A binder to this site on the DUF6173 family protein from Paracoccus has to satisfy several kinds of chemistry at once. A helical stretch mixes exposed hydrophobic side chains with glutamates, a neighbouring strand offers backbone groups between basic residues, and a loop near the end of the chain adds both greasy and acidic surface. Covering the nonpolar parts without leaving the polar ones unpaired was the problem facing a 122-residue nanobody. All structures and effects described here came from computation, and none from experiment.

Target sequence: MPAISPDKAICAEAEQAAMLYAAEEVFNHILGRVKAFQAQLPEDHELGLQLADMGAGQALHVRGMSYKNPNIIEFSGMLNGAQQVLIIQHISQLSFLLIAVPPPADQKPYRIGFGADL

Starting nanobody, which served as the first template: QVQLQESGGGSVQAGGSLKLSCAASGRTFNIALMGWFRQAPGQDREFVATITGSGSTNYADSVKGRFTISRDNAKNTGYLQMNSLKPEDTAVYYCAAAETYSVGIPGPFDYWGQGTQVTVSS

Structure prediction before any mutation:
Amino acid sequence: MPAISPDKAICAEAEQAAMLYAAEEVFNHILGRVKAFQAQLPEDHELGLQLADMGAGQALHVRGMSYKNPNIIEFSGMLNGAQQVLIIQHISQLSFLLIAVPPPADQKPYRIGFGADL
Amino acid sequence: QVQLQESGGGSVQAGGSLKLSCAASGRTFNIALMGWFRQAPGQDREFVATITGSGSTNYADSVKGRFTISRDNAKNTGYLQMNSLKPEDTAVYYCAAAETYSVGIPGPFDYWGQGTQVTVSS
């Protein structure tokens, strides 16, 4: 077997590492968009997420996000403000809206904390 | 399916430095978050620092500016550089790892090492 050149070996290692950490990269991008979107929400609204295959008027009231490398992203929260759910998706299947939704009845709008939640 | 082993603990005089290592084995690409915790006798385990796979860090206020967490993903090893050590830093230091990294709703650490003793004399 011919030896792989040092430049090809370096490029292959970088691509392999990028593939193994792909969920983190996608998560960090989405998190930046989520932070910006939440900062611009109306005072009486909170962050919602609507998957492409959700019915009209359905939204996840987002409470948390997580990733697991290499390819998994998860969203947790309250479907239509009531039912606790976890959405689990492969990063290649992501297709969703961030939307502003009114909070559940008799609740203040929720704001996701992005800092010292550990 | 991840195992963690700490090393680098020991005794040092106040003002000194130590570097802890945490060797991970197993399915190490499953480690989204590595962290260090410490526990002094008679006290609860205390958060020290965390680092993600991409290198984003977080520190307890008590160690900011003195401790630096790092990780070498190629070697599957995390590090805690501890400078300007104080007697109050005396504790057993535990390496921890989590398969997921979460915001909004925090998750627990899935894997823990056995701990390494750090003793700082005045």
């Amino acid at each position: 077997m011919p030896a792989i050149s040092p430049d090809k070996a370096i490029c292959a290692e970088a691509e392999q590492a990028a593939m193994l950490y792909a969920a983190e990269e996608v998560f960090n991008h989405i998190l930046g968009r989520v932070k910006a979107f939440q900062a611009q929400l109306p005072e009486d609204h909170e962050l919602g997420l609507q998957l492409a295959d959700m019915g009209a008027g359905q939204a996840l009231h987002v409470r948390g996000m997580s990733y697991k490398n290499p390819n998994i992203i998860e969203f947790s929260g309250m479907l239509n403000g009531a039912q606790q759910v976890l959405i689990i998706q492969h990063i290649s299947q992501l297709s969703f809206l961030l939307i502003a939704v009114p909070p559940p009845a008799d609740q203040k709008p929720y704001r996701i904390g992005f800092g010292a939640d550990l | 399916q991840v195992q963690l082993q700490e090393s680098g603990g020991g005794s040092v005089q106040a003002g000194g430095s130590l570097k802890l290592s945490c060797a991970a084995s197993g399915r190490t690409f499953n480690i989204a978050l590595m962290g260090w915790f410490r526990q002094a006798p008679g006290q609860d385990r205390e958060f020290v620092a965390t680092i993600t796979g991409s290198g984003s860090t977080n520190y307890a206020d008590s160690v900011k500016g003195r401790f630096t967490i790092s990780r070498d993903n190629a070697k599957n090893t995390g590090y805690l550089q501890m400078n300007s050590l104080k007697p109050e830093d005396t504790a057993v230091y535990y390496c921890a790892a989590a398969e997921t990294y979460s915001v909004g709703i925090p998750g627990p650490f899935d894997y823990w090492g056995q701990g390494t003793q750090v003793t700082v004399s005045s």

Residues are numbered sequentially along each chain, not by an antibody scheme. Substitutions always refer to the nanobody.

With E99G, Y101W, G104N and G107Y, all in CDR3, the modelled interaction got much weaker. In the template, E99 formed a salt bridge with target K68, while Y101 lay against target F27 and Y67 and paired its backbone with Y67. G104 made a backbone hydrogen bond to target G113. The variant could not be placed reliably, so the lost charge and the added bulk were both only suspects.

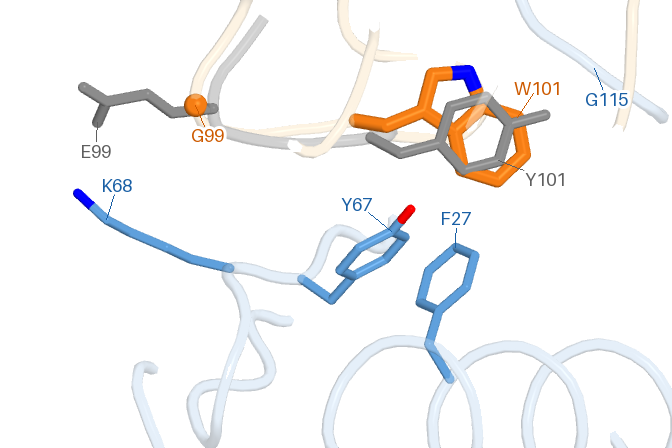
Y101W and E99G near target F27, Y67, K68 and G115, with old side chains gray, new ones orange and target residues blue. These views use one predicted model apiece and draw its polar contacts as dashes; the discussion ignores those that don't recur across predictions.

Combining N30D in CDR1 with S102T, G104F and I105R in CDR3 also decreased predicted affinity sharply. N30 and S102 had only grazed the target, but I105 had rested against target R63. An arginine there would bring like charges together, and phenylalanine might crowd the backbone contact at 104. No dependable model emerged to test either idea.

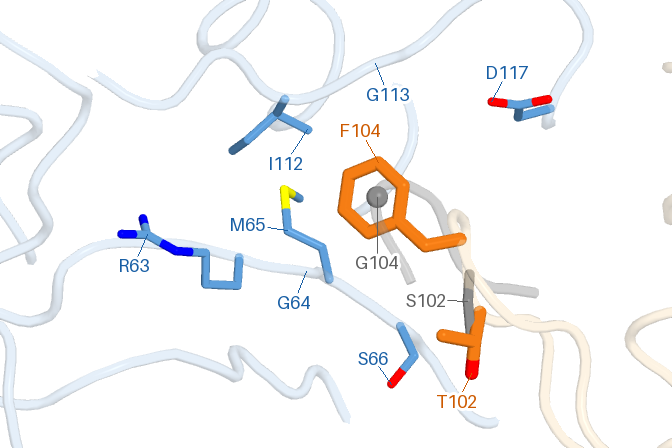
G104F and S102T beside target R63, G64, M65, S66, I112, G113 and D117.

The variant carrying S54N in CDR2 and E99Y and T100I in CDR3 was predicted to bind more weakly. S54 had hydrogen-bonded to target E24, and both E99 and T100 had leaned on target K68. Tyrosine cannot replace a carboxylate in a salt bridge, which may have mattered, but the binding geometry was left uncertain.

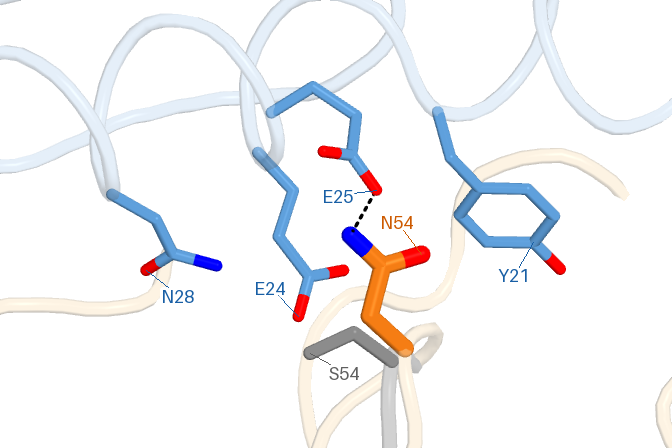
S54N with target Y21, E24, E25 and N28.

S54A, I105T and P106G together made the modelled interaction far weaker, again without a trustworthy pose. Alanine removed the hydroxyl facing target E24, and threonine made the contact with target R63 smaller and more polar. P106 had only brushed target D117 and L118, though exchanging proline for glycine could have loosened CDR3.

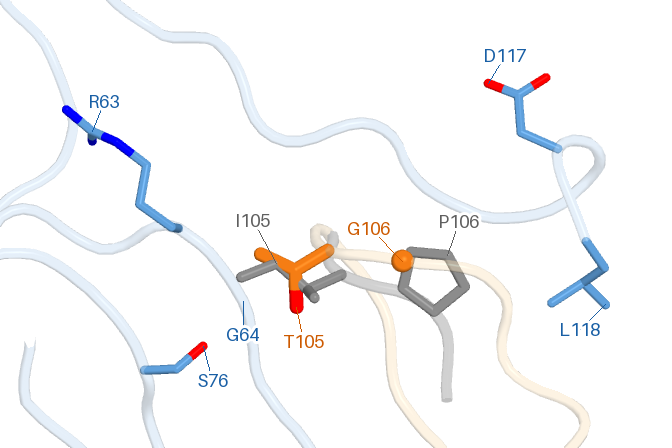
I105T and P106G alongside target R63, G64, S76, D117 and L118.

F29S, alone in CDR1, decreased predicted affinity. The phenylalanine had packed against target L20 on the helix, a hydrophobic contact that a small polar serine would struggle to keep. Although the variant's placement was uncertain, the single substitution showed that this template preferred the ring.

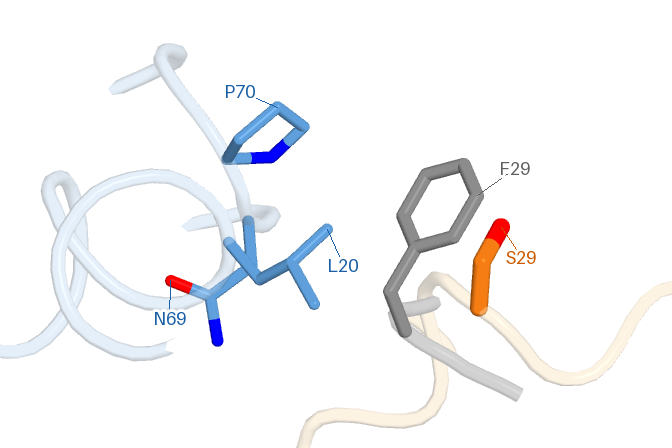
F29S near target L20, N69 and P70.

After G53V in CDR2 and S102W and G104L in CDR3, the nanobody was predicted to bind much more weakly. G53 had sat at the edge of target Y21 and E24, and S102 close to target M65 and S66. Every substitution put hydrophobic bulk where a small residue had been, so crowding was plausible, but no convincing complex was obtained.

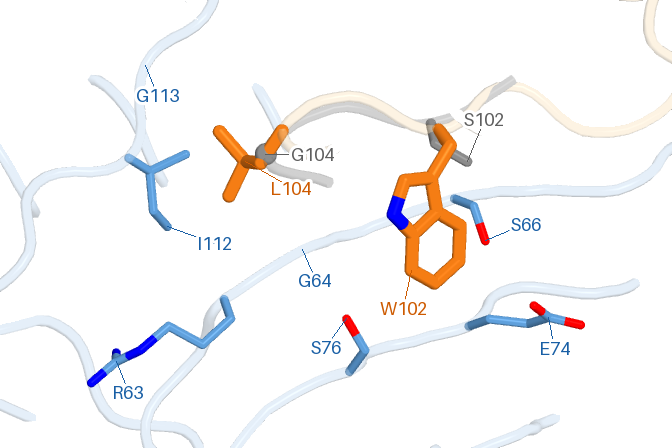
G104L and S102W with target R63, G64, S66, E74, S76, I112 and G113.

G53R on its own made the modelled interaction much stronger. Where glycine had scarcely reached the helix, arginine lay against target Y21 and E24 and formed a salt bridge with E24. Its long aliphatic stem and charged tip suited an aromatic ring next to an acid, and apparently outweighed the loss of the backbone hydrogen bond from nanobody S54 to E24. This variant became the template.

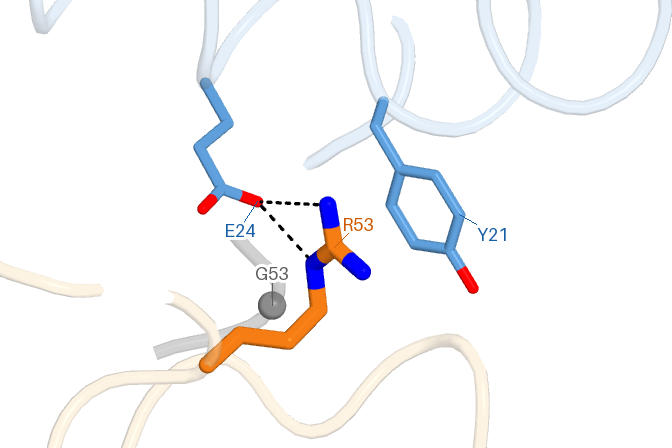
G53R beside target Y21 and E24.

On that background, the CDR3 substitutions E99L, Y101D and I105V caused a large decrease in predicted affinity. Leucine gave up the charge that paired with target K68, aspartate replaced the ring lying on target F27 and Y67, and valine shortened the side chain at target R63. A carboxylate seemed a poor match for the aromatic patch, though no reliable pose was available to confirm it.

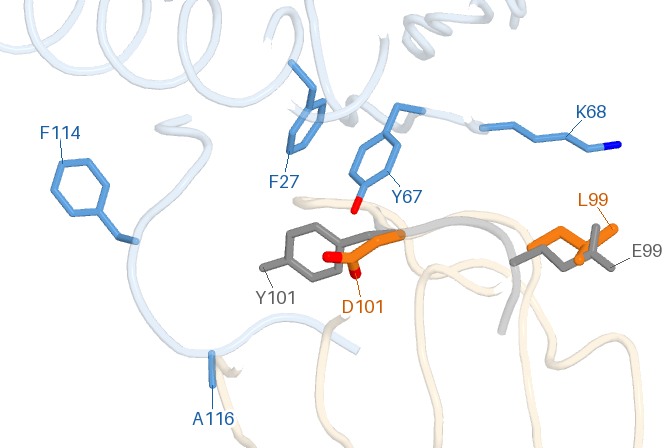
Y101D and E99L near target F27, Y67, K68, F114 and A116.

S56R in CDR2, with I105V and G107Q in CDR3, increased predicted affinity. R56 just reached target L31, where serine had made no lasting contact, and V105 touched target R63 more lightly than isoleucine had. Q107 packed against target L118, which glycine had only skimmed. That added surface was the most visible explanation, although its contribution was not isolated. All three substitutions were carried forward.

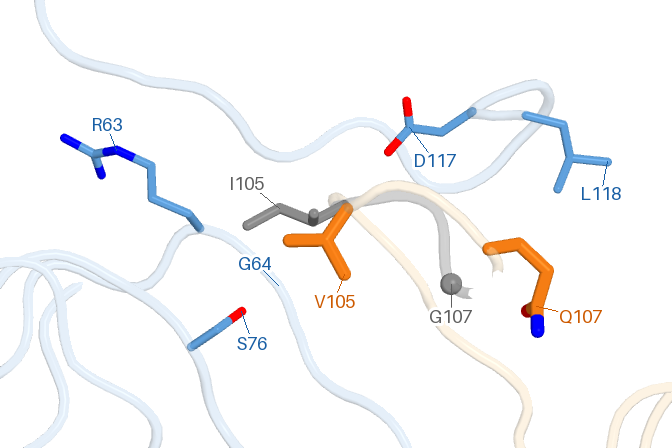
I105V and G107Q with target R63, G64, S76, D117 and L118.

When R53A, G104F and V105G were introduced, the modelled interaction got much weaker. A53 still met target Y21 but lost the salt bridge to E24, while nanobody T52 and S54 gained hydrogen bonds to that glutamate. F104 spread across target L31, R63, G64, M65, I112 and F114, whereas G105 withdrew from the strand and nanobody V103 lost its packing on F114. The extensive new contact evidently did not compensate, and the ring may have displaced a better fit.

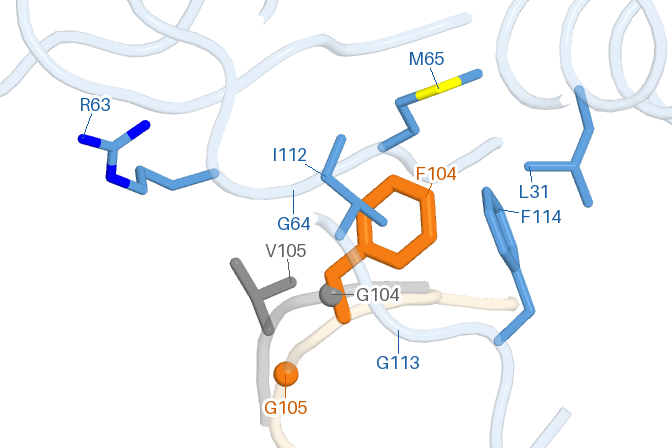
G104F and V105G among target L31, R63, G64, M65, I112, G113 and F114.

A variant with N30G, R53G, S54L and P108R was predicted to bind more tightly. The salt bridge from 53 disappeared, but L54 packed along target Y21, E24 and E25, and the backbones of G53 and L54 both hydrogen-bonded to E24. Nanobody T52 also bonded to E24, and framework N73 engaged Y21. In CDR1, G30 made a backbone hydrogen bond to target N69, while CDR3 position 108 stayed clear of the target. Leucine seemed to take over the arginine's packing, with neutral donors satisfying the acid. The whole set entered the template.

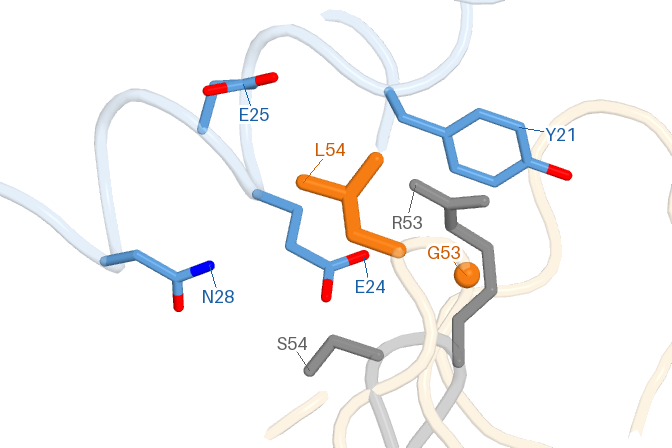
S54L and R53G beside target Y21, E24, E25 and N28.

Predicted affinity decreased steeply with F29D, T52Y, N58L and S102R, spread over all three CDRs. Y52 lost the threonine's hydrogen bond to target E24, and R102 leaned on target S66 without the hydrogen bond that serine had made. Nanobody E99 also stopped packing against K68. D29 still touched target L20, now setting a charge against a hydrocarbon, and position 58 remained peripheral. Poorer polar pairing probably contributed.

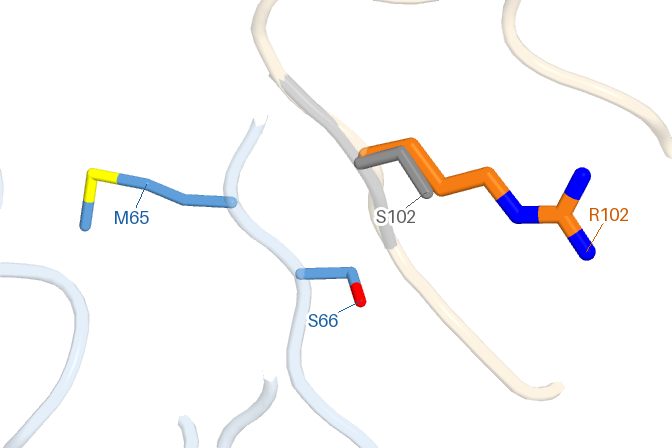
S102R next to target M65 and S66.

A32Y in CDR1 left predicted affinity essentially unchanged. The tyrosine did not retain alanine's contact with target Y67, and nanobody G30 exchanged its hydrogen bond to N69 for one to Y21. Nanobody I31 settled against L20 and Y21, while N73 lost its packing on Y21. The loop appeared to trade one set of contacts for a comparable one, and the template kept alanine.

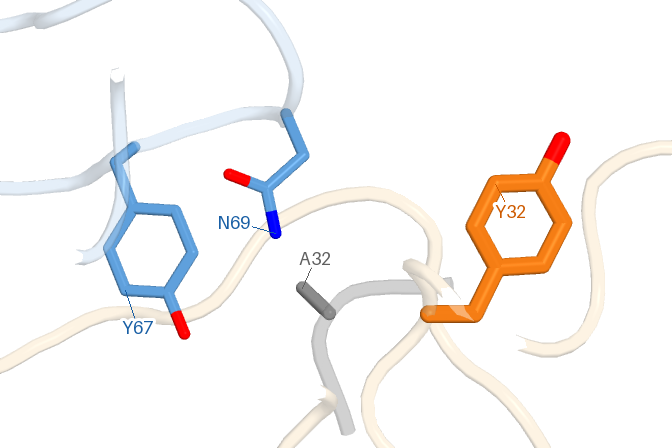
A32Y near target Y67 and N69.

With T52M, G53R and V105G, the nanobody was predicted to bind far more weakly. R53 recovered its salt bridge to target E24, but M52 made no hydrogen bond there, and nanobody L54 lost both its backbone bond to E24 and its packing on Y21. G105 left the target surface, and G30 let go of N69. Arginine at 53 and leucine at 54 may have competed for the same patch, although the other substitutions could equally have been responsible.

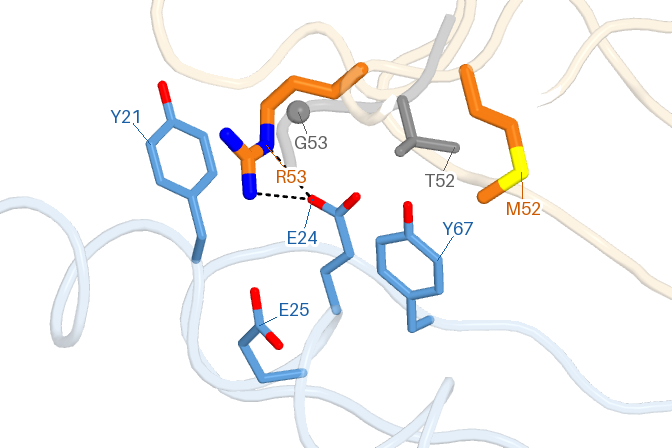
G53R and T52M with target Y21, E24, E25 and Y67.

G30L, R56Y, V105P and P106A weakened the modelled interaction. L30 lost the backbone bond to target N69, Y56 and P105 made only glancing contacts, and A106 gained packing on target D117. Elsewhere, nanobody A32 left Y67 and S102 lost its hydrogen bond to S66. Shifting the proline by one position may have reshaped CDR3 enough to disturb its fit along the strand.

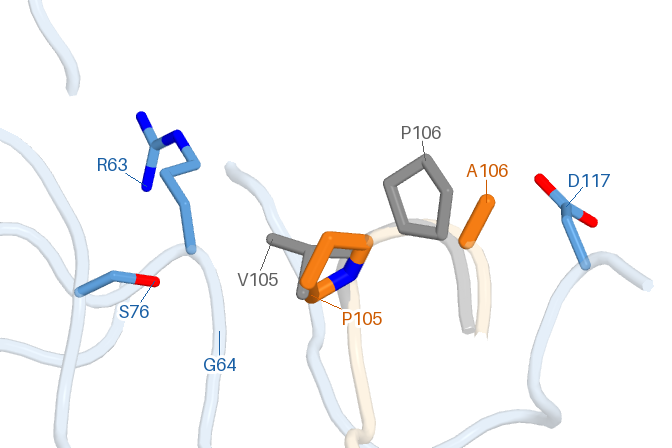
V105P and P106A beside target R63, G64, S76 and D117.

The combination of F29L, G30S, A32G and P106T decreased predicted affinity. L29 no longer held target L20, S30 lacked the bond to N69, and G32 hardly reached Y67. T106 lost proline's slight contact with D117, and nanobody N73 came off Y21. Unlike the rearrangement with A32Y, this one gave CDR1 no replacement contacts, which probably contributed to the decrease.

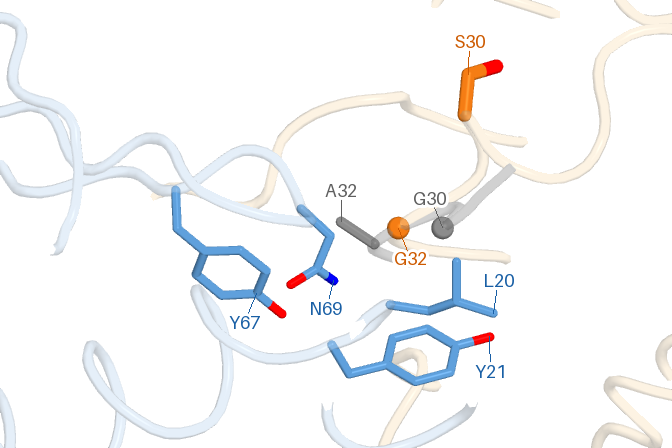
A32G and G30S near target L20, Y21, Y67 and N69.

The best design overall was therefore the template carrying N30G, S54L, S56R, I105V, G107Q and P108R, with position 53 back at glycine. Its interface was modelled with confidence, and it was predicted to bind much more tightly than the starting nanobody.

Final sequence: QVQLQESGGGSVQAGGSLKLSCAASGRTFGIALMGWFRQAPGQDREFVATITGLGRTNYADSVKGRFTISRDNAKNTGYLQMNSLKPEDTAVYYCAAAETYSVGVPQRFDYWGQGTQVTVSS

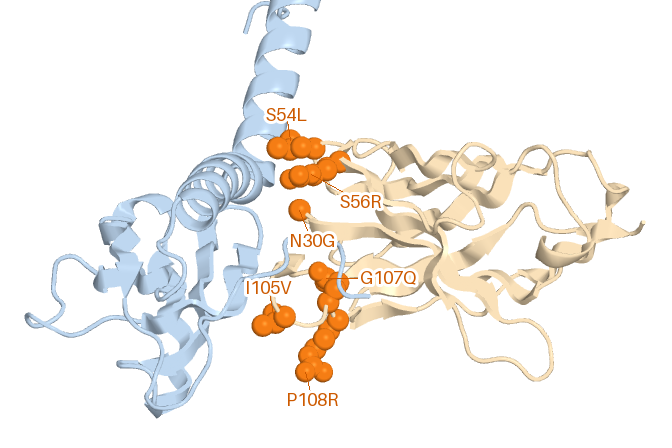
The final complex, with the target pale blue, the nanobody pale orange and side chains that differ from the start as orange spheres.

On the target's helix, the predictions favored covering Y21 while pairing E24. Arginine at nanobody position 53 did both, as did L54 together with T52 and the backbone of G53, but the variant combining R53 with L54 and other substitutions fared badly. Target L20 was best served by F29, with the neighbouring G30 bonding to N69.

Along the strand, the favored CDR3 kept an acid at 99 for target K68, tyrosine at 101 for F27 and Y67, serine at 102 for S66, and valine at 103 for F27, L31 and F114. The backbones of Y101 and V103 paired with Y67 and M65. In the target's terminal loop, Q107 bonded to the backbone of D117 and joined nanobody F47 and F109 around L118.

The predictions argued against losing the ring at 29 or the charge at 99, replacing T52 or S102 with larger residues, adding bulk at 104, and reducing 105 to glycine. Apart from position 29, these cautions came from combined substitutions, so they remained inferences about any single position.